The site on this acyl carrier protein from Actinomycetes posed a mixed chemical problem. Its helices and loops placed acidic side chains beside aromatic and aliphatic ones, so a binder had to cover greasy surface without leaving buried carboxylates short of polar partners.

Target sequence: MTSAAFDEAEFRTWLIDRIATVLKRDPSAIDADTPLVDYGVDSLYALAIVDDIENHLGVAVEATMMWDYPSVAALASALADQLTAH

Starting antibody Fv: VH: QVQLQQSGPELVRPGVSVKISCKGSGHTSTNYAIHWVRQSHVKSLEWIGVIPMGYPYANYNQRFKGKATMTVDKSSSTAYLELARLTSEDSAIYYCSRRVYINGVLSFYWGQGTTLTVSS VL: DIMLTQSPLSLPVSLGDQASISCRSSQGLVFGKGINLLEWYLQKPGQSPKLLIYKASNRYSGVPDRFSGSGSGTDFILKISRVEAEDLGVYYCFQAFSLPLTFGGGTKLEIK

In silico complex, binder last:
């Protein structure tokens, strides 16, 4: 994904849908600002989400970002910044 | 030249609260996270938690829930650690640290530490 | 919680010696295709900890090549090929694999 092509809002929607599918929940039940651990996302699954993100974006993502940015909103903002770095 | 400047040492009585600050400067990005770690003679290094700058929601070590509250003020690039109902077991040096990746290269910085002494 | 057990607790050396420090994890730290989320820190007297090694074997920027990390899964080793005076202090391993993140108990590298 090029820096001009990263759409933070679309990424948030995609990630929420992905998490909801794995947790077998309606996407509307996943709040972008709530820490993923509050939904029962354990550390092993959080690391698996990194693989999903890498496959979706086509770029490498550091696994420790899942700890540093606990929510969909925080993670999306951090990725937007890193992918548009100048 | 990223710098993390922490507030000065604290000497307090048991039962009170204290709020330690960690001010960042020299950052090329405003989108980073602050880890809090404490170091005591007994337990050595313990991870307290992590909070991203600009977001109030954090990952806490369960052992510090109810004891520690992390907050941030993005406009001043300052993170805060509030410690409640202090006892002598909370006497330690408290560190903030920052981890960020720029073009796949890790940048990792620590504050100078804030000594907290809880005396009876 | 993942427990990290370091050995030895104290490692007396002479300058120029080779030193080895062990970190054993209560769980495997492997992510994906062989990425071990294990870090090594050095804390010199009176200073904050400083990162030496990340992902078990990657030297952090500015760290001399006499430091090397190895291991996989649950067993990790930090080696110093020739100890210098600036290497003295306490070494900690740290896992970034599972919340809560945890440190080892430390290994003090000191002069005999």
């Amino acid at each position: 994904m090029t820096s001009a092509a990263f759409d933070e809002a679309e990424f948030r929607t995609w990630l929420i849908d992905r998490i909801a599918t794995v947790l077998k929940r309606d996407p509307s039940a996943i709040d972008a600002d709530t820490p993923l651990v509050d939904y029962g996302v354990d550390s092993l699954y959080a690391l698996a989400i990194v693989d999903d993100i890498e496959n979706h974006l086509g770029v490498a993502v550091e696994a420790t970002m899942m700890w540093d940015y606990p929510s969909v909103a925080a993670l999306a903002s951090a990725l937007a910044d890193q992918l548009t770095a100048h | 030249q990223v710098q993390l400047q922490q507030s000065g040492p604290e000497l307090v009585r048991p039962g009170v609260s204290v709020k330690i600050s960690c001010k960042g400067s020299g950052h090329t990005s405003t989108n980073y996270a602050i880890h809090w770690v404490r170091q005591s003679h007994v337990k050595s290094l313990e991870w307290i938690g992590v909070i991203p700058m600009g977001y109030p929601y954090a990952n806490y070590n369960q052992r510090f829930k109810g004891k520690a509250t992390m907050t941030v003020d993005k406009s001043s690039s300052t993170a805060y650690l509030e410690l409640a109902r202090l006892t002598s077991e909370d006497s330690a040096i408290y560190y903030c640290s920052r981890r960020v990746y720029i073009n796949g290269v890790l940048s990792f910085y620590w504050g100078q530490g804030t000594t907290l002494t809880v005396s009876s | 919680d993942i427990m990290l057990t370091q050995s030895p607790l104290s490692l007396p050396v002479s300058l120029g010696d080779q030193a080895s420090i062990s970190c054993r994890s209560s769980q495997g730290l492997v992510f994906g295709k062989g990425i071990n989320l294990l870090e090594w820190y050095l804390q010199k007297p009176g200073q904050s900890p400083k990162l030496l090694i990340y992902k078990a074997s990657n030297r952090y920027s500015g760290v001399p090549d006499r430091f090397s990390g190895s291991g996989s899964g649950t067993d990790f080793i930090l080696k110093i090929s020739r100890v210098e005076a600036e290497d003295l202090g306490v070494y900690y391993c740290f896992q970034a694999f599972s919340l809560p993140l945890t440190f080892g108990g430390g290994t003090k590298l000191e002069i005999k």

Residues are numbered sequentially along each chain, not by an antibody scheme. All structures and effects came from comparing computer predictions, and none was measured. Each mutant was made from the baseline, the best design up to that point.

## Mutant 1

Heavy-chain Y32→F + heavy-chain I51→V + light-chain F31→L changed residues that grazed target Y69, grazed target D68, and covered target L47, V50 and A63, respectively. Predicted affinity was lower. Of its old partners, the leucine kept only L47, and light-chain L101 left target W67, although light-chain K33 gained a salt bridge to target D51. Reduced hydrophobic coverage was a plausible cause, but no replacement was isolated.

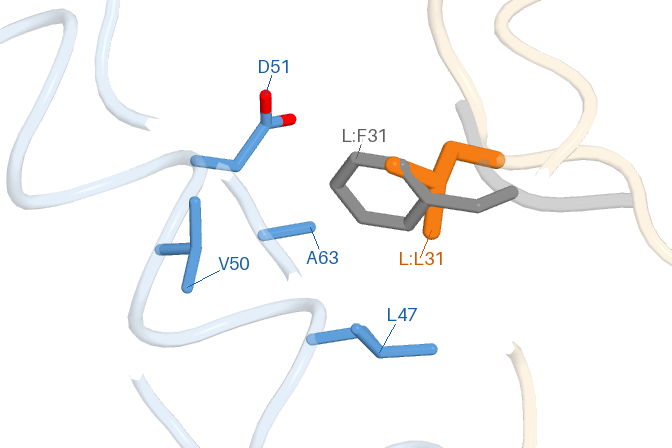
Light-chain F31→L beside target L47, V50, D51 and A63, with the old side chain gray, the new one orange and target residues blue. These views use one predicted model apiece and draw its polar contacts as dashes; the text counts only contacts that most of the models share.

## Mutant 2

Heavy-chain Y101→F removed the hydroxyl from a CDR-H3 ring lying against target E62. The result was lower predicted affinity. The ring still met E62, and light-chain L37 gained contact with target A63, so the contacts did not explain the decline.

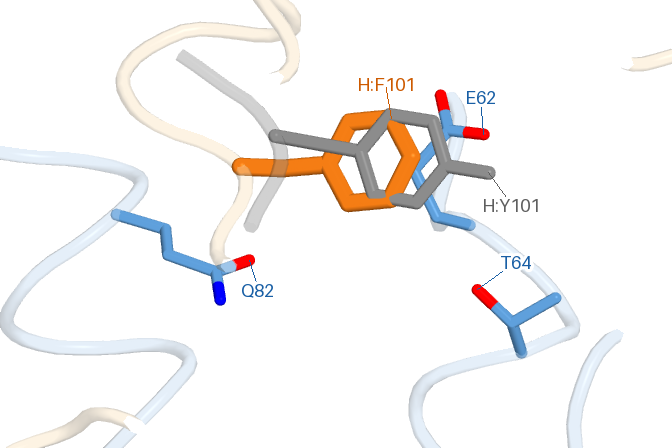
Heavy-chain Y101→F with target E62, T64 and Q82.

## Mutant 3

In heavy-chain Y57→E + light-chain L37→V + light-chain F97→L, the tyrosine had rested on target D33 and P35, the leucine had brushed target L47 and A63, and the phenylalanine had covered L47. Predicted affinity fell sharply, and the complex could not be modelled reliably. A carboxylate near D33 and smaller side chains around L47 were both possible causes.

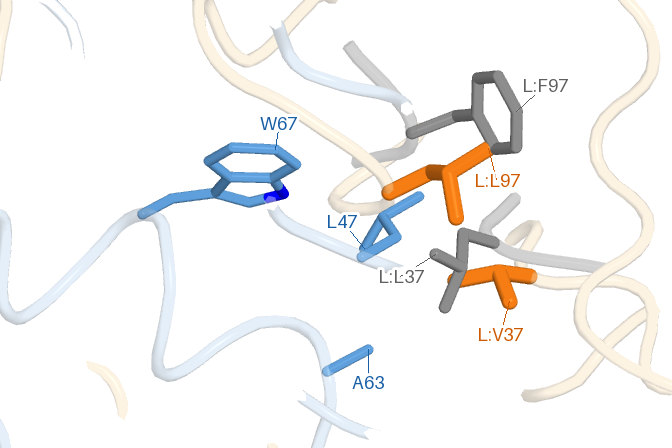
Light-chain F97→L and L37→V, overlaid on the earlier pose, with target L47, A63 and W67.

## Mutant 4

Heavy-chain P52→N replaced a CDR-H2 proline nestled against target Y69, P70 and A74. Predicted affinity was much lower. The asparagine hydrogen-bonded to the backbone of target D68 but gave up the proline's contacts, while heavy-chain N31 lost contacts with target S77, A78 and D81. A rigid, nonpolar ring apparently suited this spot better than an amide.

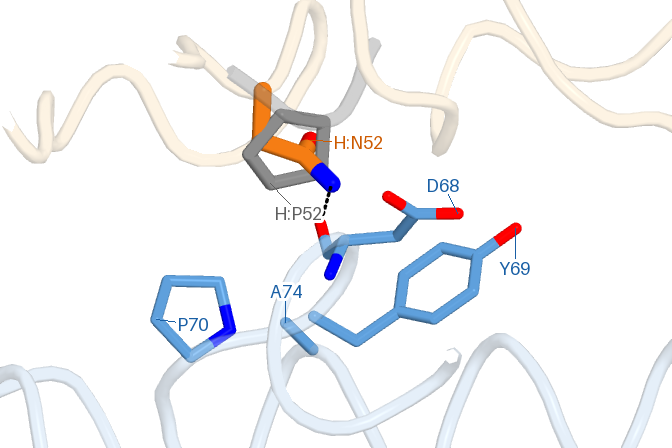
Heavy-chain P52→N with target D68, Y69, P70 and A74.

## Mutant 5

Light-chain F31→V + A96→L + L99→S altered the ring over target L47, V50 and A63, an alanine whose backbone bonded to target W67, and a leucine that touched W67 and bonded to target S43 through its backbone. A large drop in predicted affinity followed, with no trustworthy placement of the antibody. Shrinking the side chains at 31 and 99 may have uncovered too much hydrophobic surface.

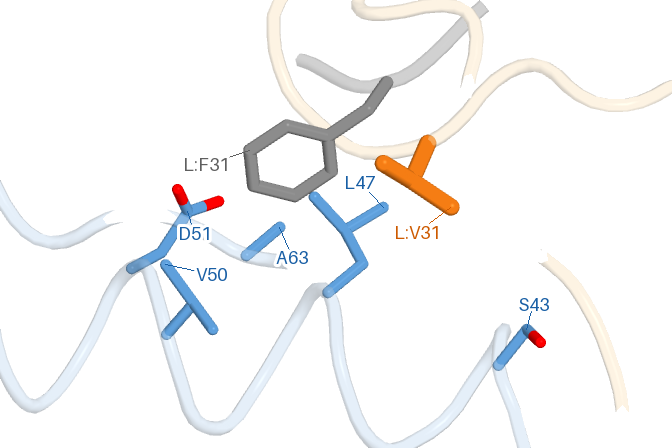
Light-chain F31→V with target S43, L47, V50, D51 and A63.

## Mutant 6

Heavy-chain Y55→F + heavy-chain Y101→I + light-chain A96→K changed residues contacting target A73, A74 and S77, target E62, and target W67, respectively. This combination had far lower predicted affinity and an uncertain binding arrangement. Lysine beside an aromatic residue may have been costly to bury, but its effect could not be separated from the others.

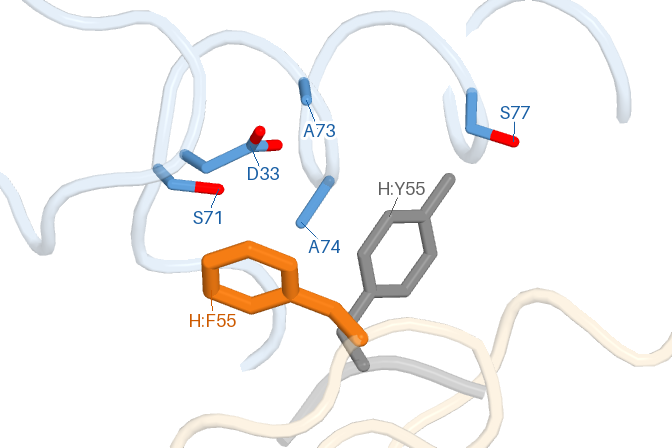
Heavy-chain Y55→F with target D33, S71, A73, A74 and S77.

## Mutant 7

Heavy-chain Y57→H + N59→H replaced the ring on target D33 and P35 and an amide that touched target P70 and hydrogen-bonded to the backbone of target W67. Predicted affinity dropped steeply, leaving no dependable model of the contacts. The bulkier histidine at 59 perhaps could not reproduce the amide's bonding geometry.

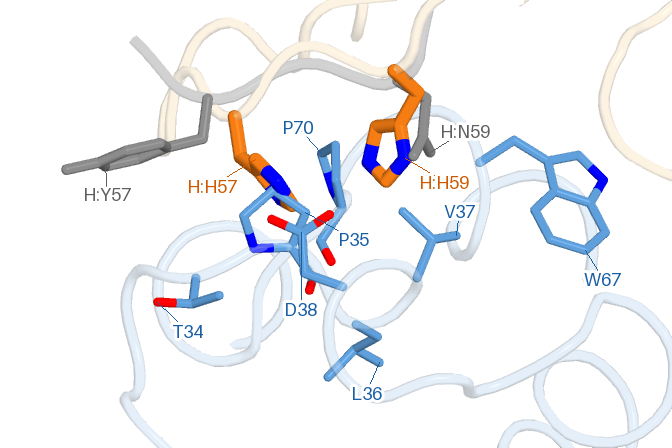
Heavy-chain N59→H and Y57→H, overlaid on the earlier pose, near target P35, V37, W67 and P70.

## Mutant 8

Heavy-chain P52→D + Y55→D + N59→L rewrote CDR-H2 where it met target W67, Y69, P70, A73, A74 and S77. Predicted affinity was far lower, and the docking was unreliable. The aspartates probably suited an already acidic target poorly, and a leucine side chain could not hydrogen-bond to the W67 backbone.

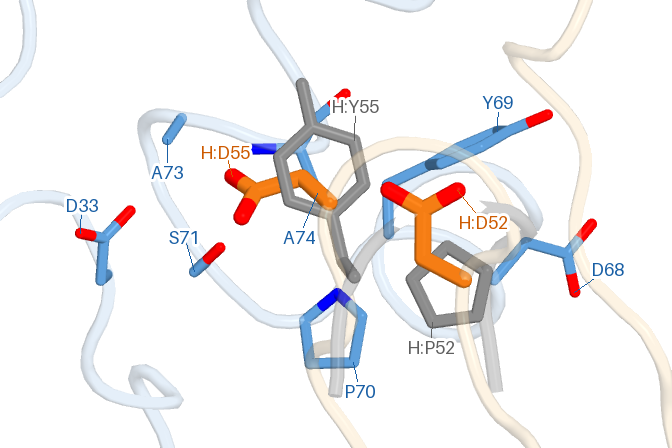
Heavy-chain P52→D and Y55→D, overlaid on the earlier pose, near target D68, Y69, P70, A73 and A74.

## Mutant 9

Heavy-chain G54→K added a side chain at a CDR-H2 position with no consistent target contact. Predicted affinity rose, and this mutant became the baseline. The lysine hydrogen-bonded to target S77, and heavy-chain Y55 gained a hydrogen bond to target R12, while heavy-chain N31 left target A78. The added reach likely helped, as may a positive charge facing an acidic protein.

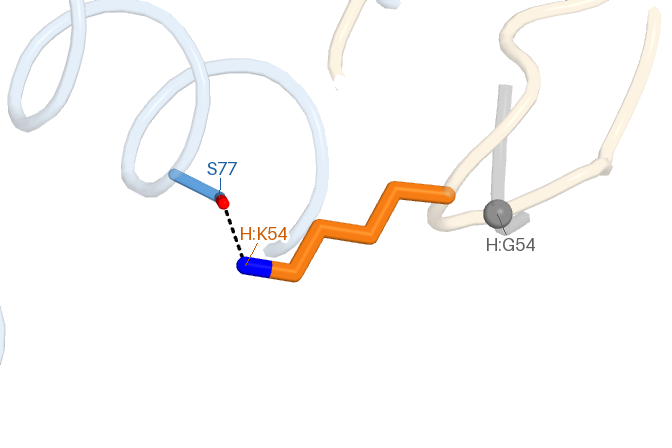
Heavy-chain G54→K with target S77.

## Mutant 10

Heavy-chain S29→Y + heavy-chain Y57→V + light-chain A96→L changed a serine now only skimming target D81, the ring on target D33 and P35, and the alanine backbone-bonded to target W67. Predicted affinity was higher, so all three replacements entered the baseline.

The new tyrosine lay against D81, the valine met P35 and target S71, and the leucine reached target T64 while keeping the W67 bond. Broader packing may have helped, though the credit could not be divided. The same leucine had appeared in mutant 5, showing that a combination's outcome need not apply to each member.

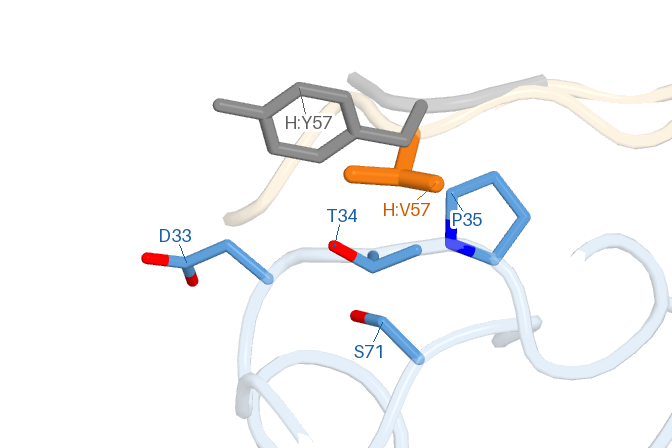
Heavy-chain Y57→V with target D33, T34, P35 and S71.

## Mutant 11

Heavy-chain V57→A + F108→A trimmed the valine on target P35 and S71 and a CDR-H3 ring with no lasting target contact. The pair gave higher predicted affinity and was carried forward. The alanine at 57 kept only P35, position 108 stayed clear of the target, and heavy-chain K54 lost its hydrogen bond to target S77. These contacts did not account for the gain, although the loops may have settled differently.

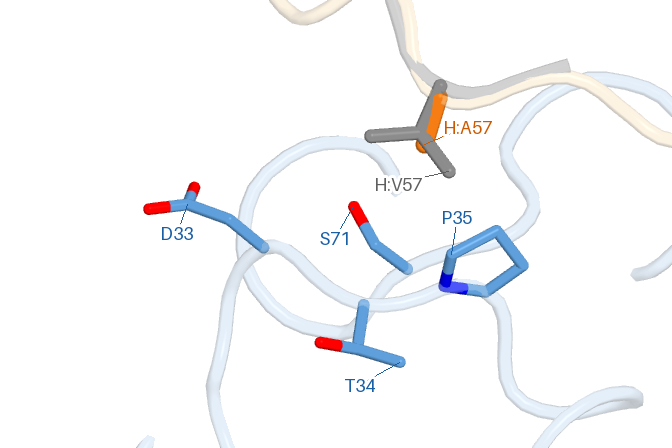
Heavy-chain V57→A with target D33, T34, P35 and S71.

## Mutant 12

Heavy-chain Y55→H + heavy-chain N59→D + light-chain L101→R replaced the ring along target A73, A74 and S77, the amide bonded to the target W67 backbone, and a leucine against W67. Predicted affinity declined greatly. The arginine retained W67 and formed a salt bridge with target D68, but the histidine lost S77 and the aspartate lost the backbone bond. Aspartate cannot normally donate a hydrogen bond to a carbonyl, which may have contributed.

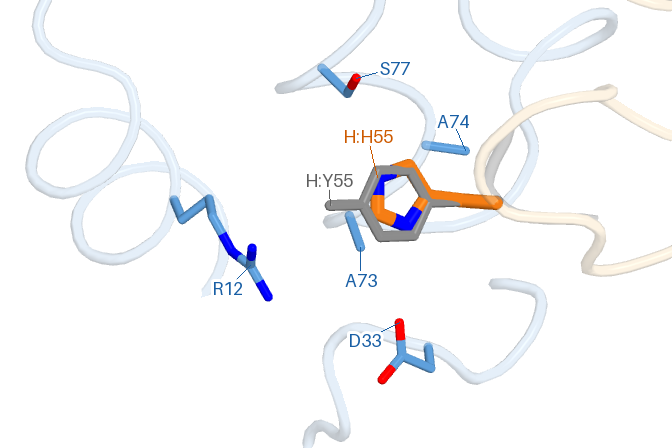
Heavy-chain Y55→H with target R12, D33, A73, A74 and S77.

## Mutant 13

Heavy-chain Y101→I exchanged the ring against target E62 for a branched aliphatic side chain. Predicted affinity was essentially unchanged, and the baseline kept tyrosine. The isoleucine still touched E62, and its backbone hydrogen-bonded to target Q82. Neither ring nor hydroxyl seemed essential in this background, which left the earlier phenylalanine result unexplained.

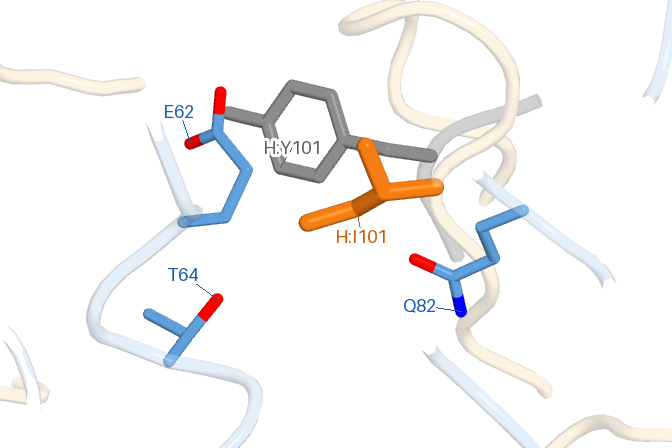
Heavy-chain Y101→I with target E62, T64 and Q82.

## Mutant 14

Heavy-chain A33→N + Y55→W enlarged an alanine against target D68 and the ring along target A73, A74 and S77. Much lower predicted affinity resulted. Both new residues kept the same partners, so the contacts offered no explanation, though crowding at either position was conceivable.

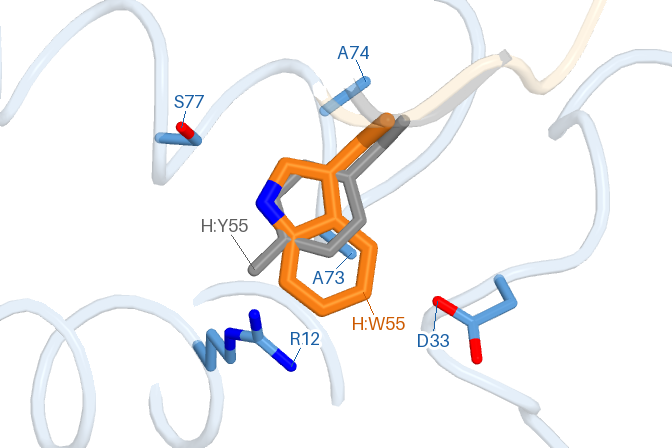
Heavy-chain Y55→W with target R12, D33, A73, A74 and S77.

## Mutant 15

Heavy-chain H35→F + N59→S + R99→K changed a histidine hydrogen-bonded to target D68, the amide bonded to the target W67 backbone, and an arginine at the fringe of D68. Predicted affinity fell a long way, and no credible complex emerged. Phenylalanine offered D68 no hydrogen-bond donor, and serine may have been too short to reach W67.

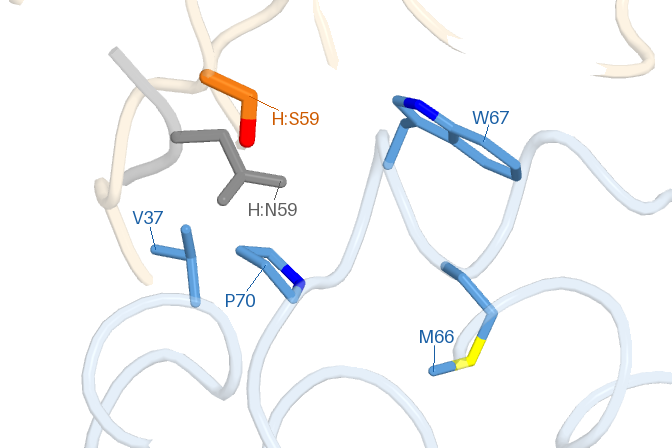
Heavy-chain N59→S with target V37, M66, W67 and P70.

## What the predictions favored

The best design was mutant 11, carrying heavy-chain S29→Y + G54→K + Y57→A + F108→A and light-chain A96→L. Its predicted affinity was far higher than that of the starting antibody, and its interface was modelled with confidence.

Final sequence: VH: QVQLQQSGPELVRPGVSVKISCKGSGHTYTNYAIHWVRQSHVKSLEWIGVIPMKYPAANYNQRFKGKATMTVDKSSSTAYLELARLTSEDSAIYYCSRRVYINGVLSAYWGQGTTLTVSS VL: DIMLTQSPLSLPVSLGDQASISCRSSQGLVFGKGINLLEWYLQKPGQSPKLLIYKASNRYSGVPDRFSGSGSGTDFILKISRVEAEDLGVYYCFQLFSLPLTFGGGTKLEIK

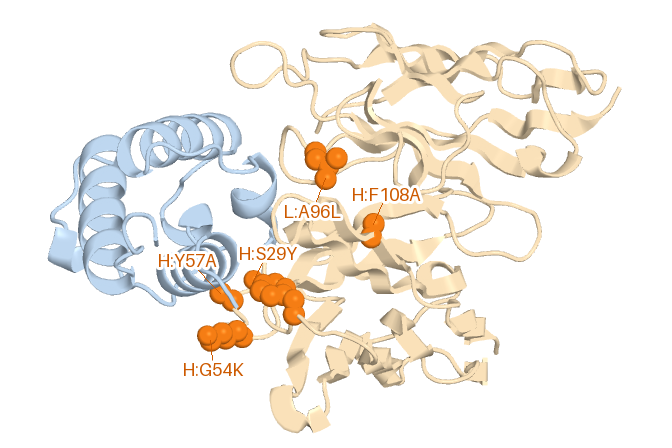
The final complex, with the target pale blue, the binder pale orange and side chains differing from the start shown as orange spheres.

On the light-chain side, the predictions favored hydrophobic cover: F31 and F97 around target L47, and L96, L99 and L101 around target T64 and W67. Polar contacts bordered this patch, with light-chain K55 pairing with target E62 and light-chain S98 bonding to target S43.

On the heavy-chain side, they favored hydrogen-bond donors, with H35 serving target D68, N59 the target W67 backbone, and N31 target S77 and D81. The preferred shapes were a small A33 beside target D68, P52 against target Y69 and P70, and Y55 along target A73, A74 and S77. There was room for change nearby, including lysine at heavy-chain 54, tyrosine at 29 and a small nonpolar residue at 57.

The predictions argued against acidic replacements in CDR-H2, shrinking the light-chain hydrophobic residues, and disturbing heavy-chain P52, Y55 or N59. Except for P52, those cautions rested on combined replacements. A new salt bridge or hydrogen bond did not ensure higher predicted affinity when established contacts were lost along with it.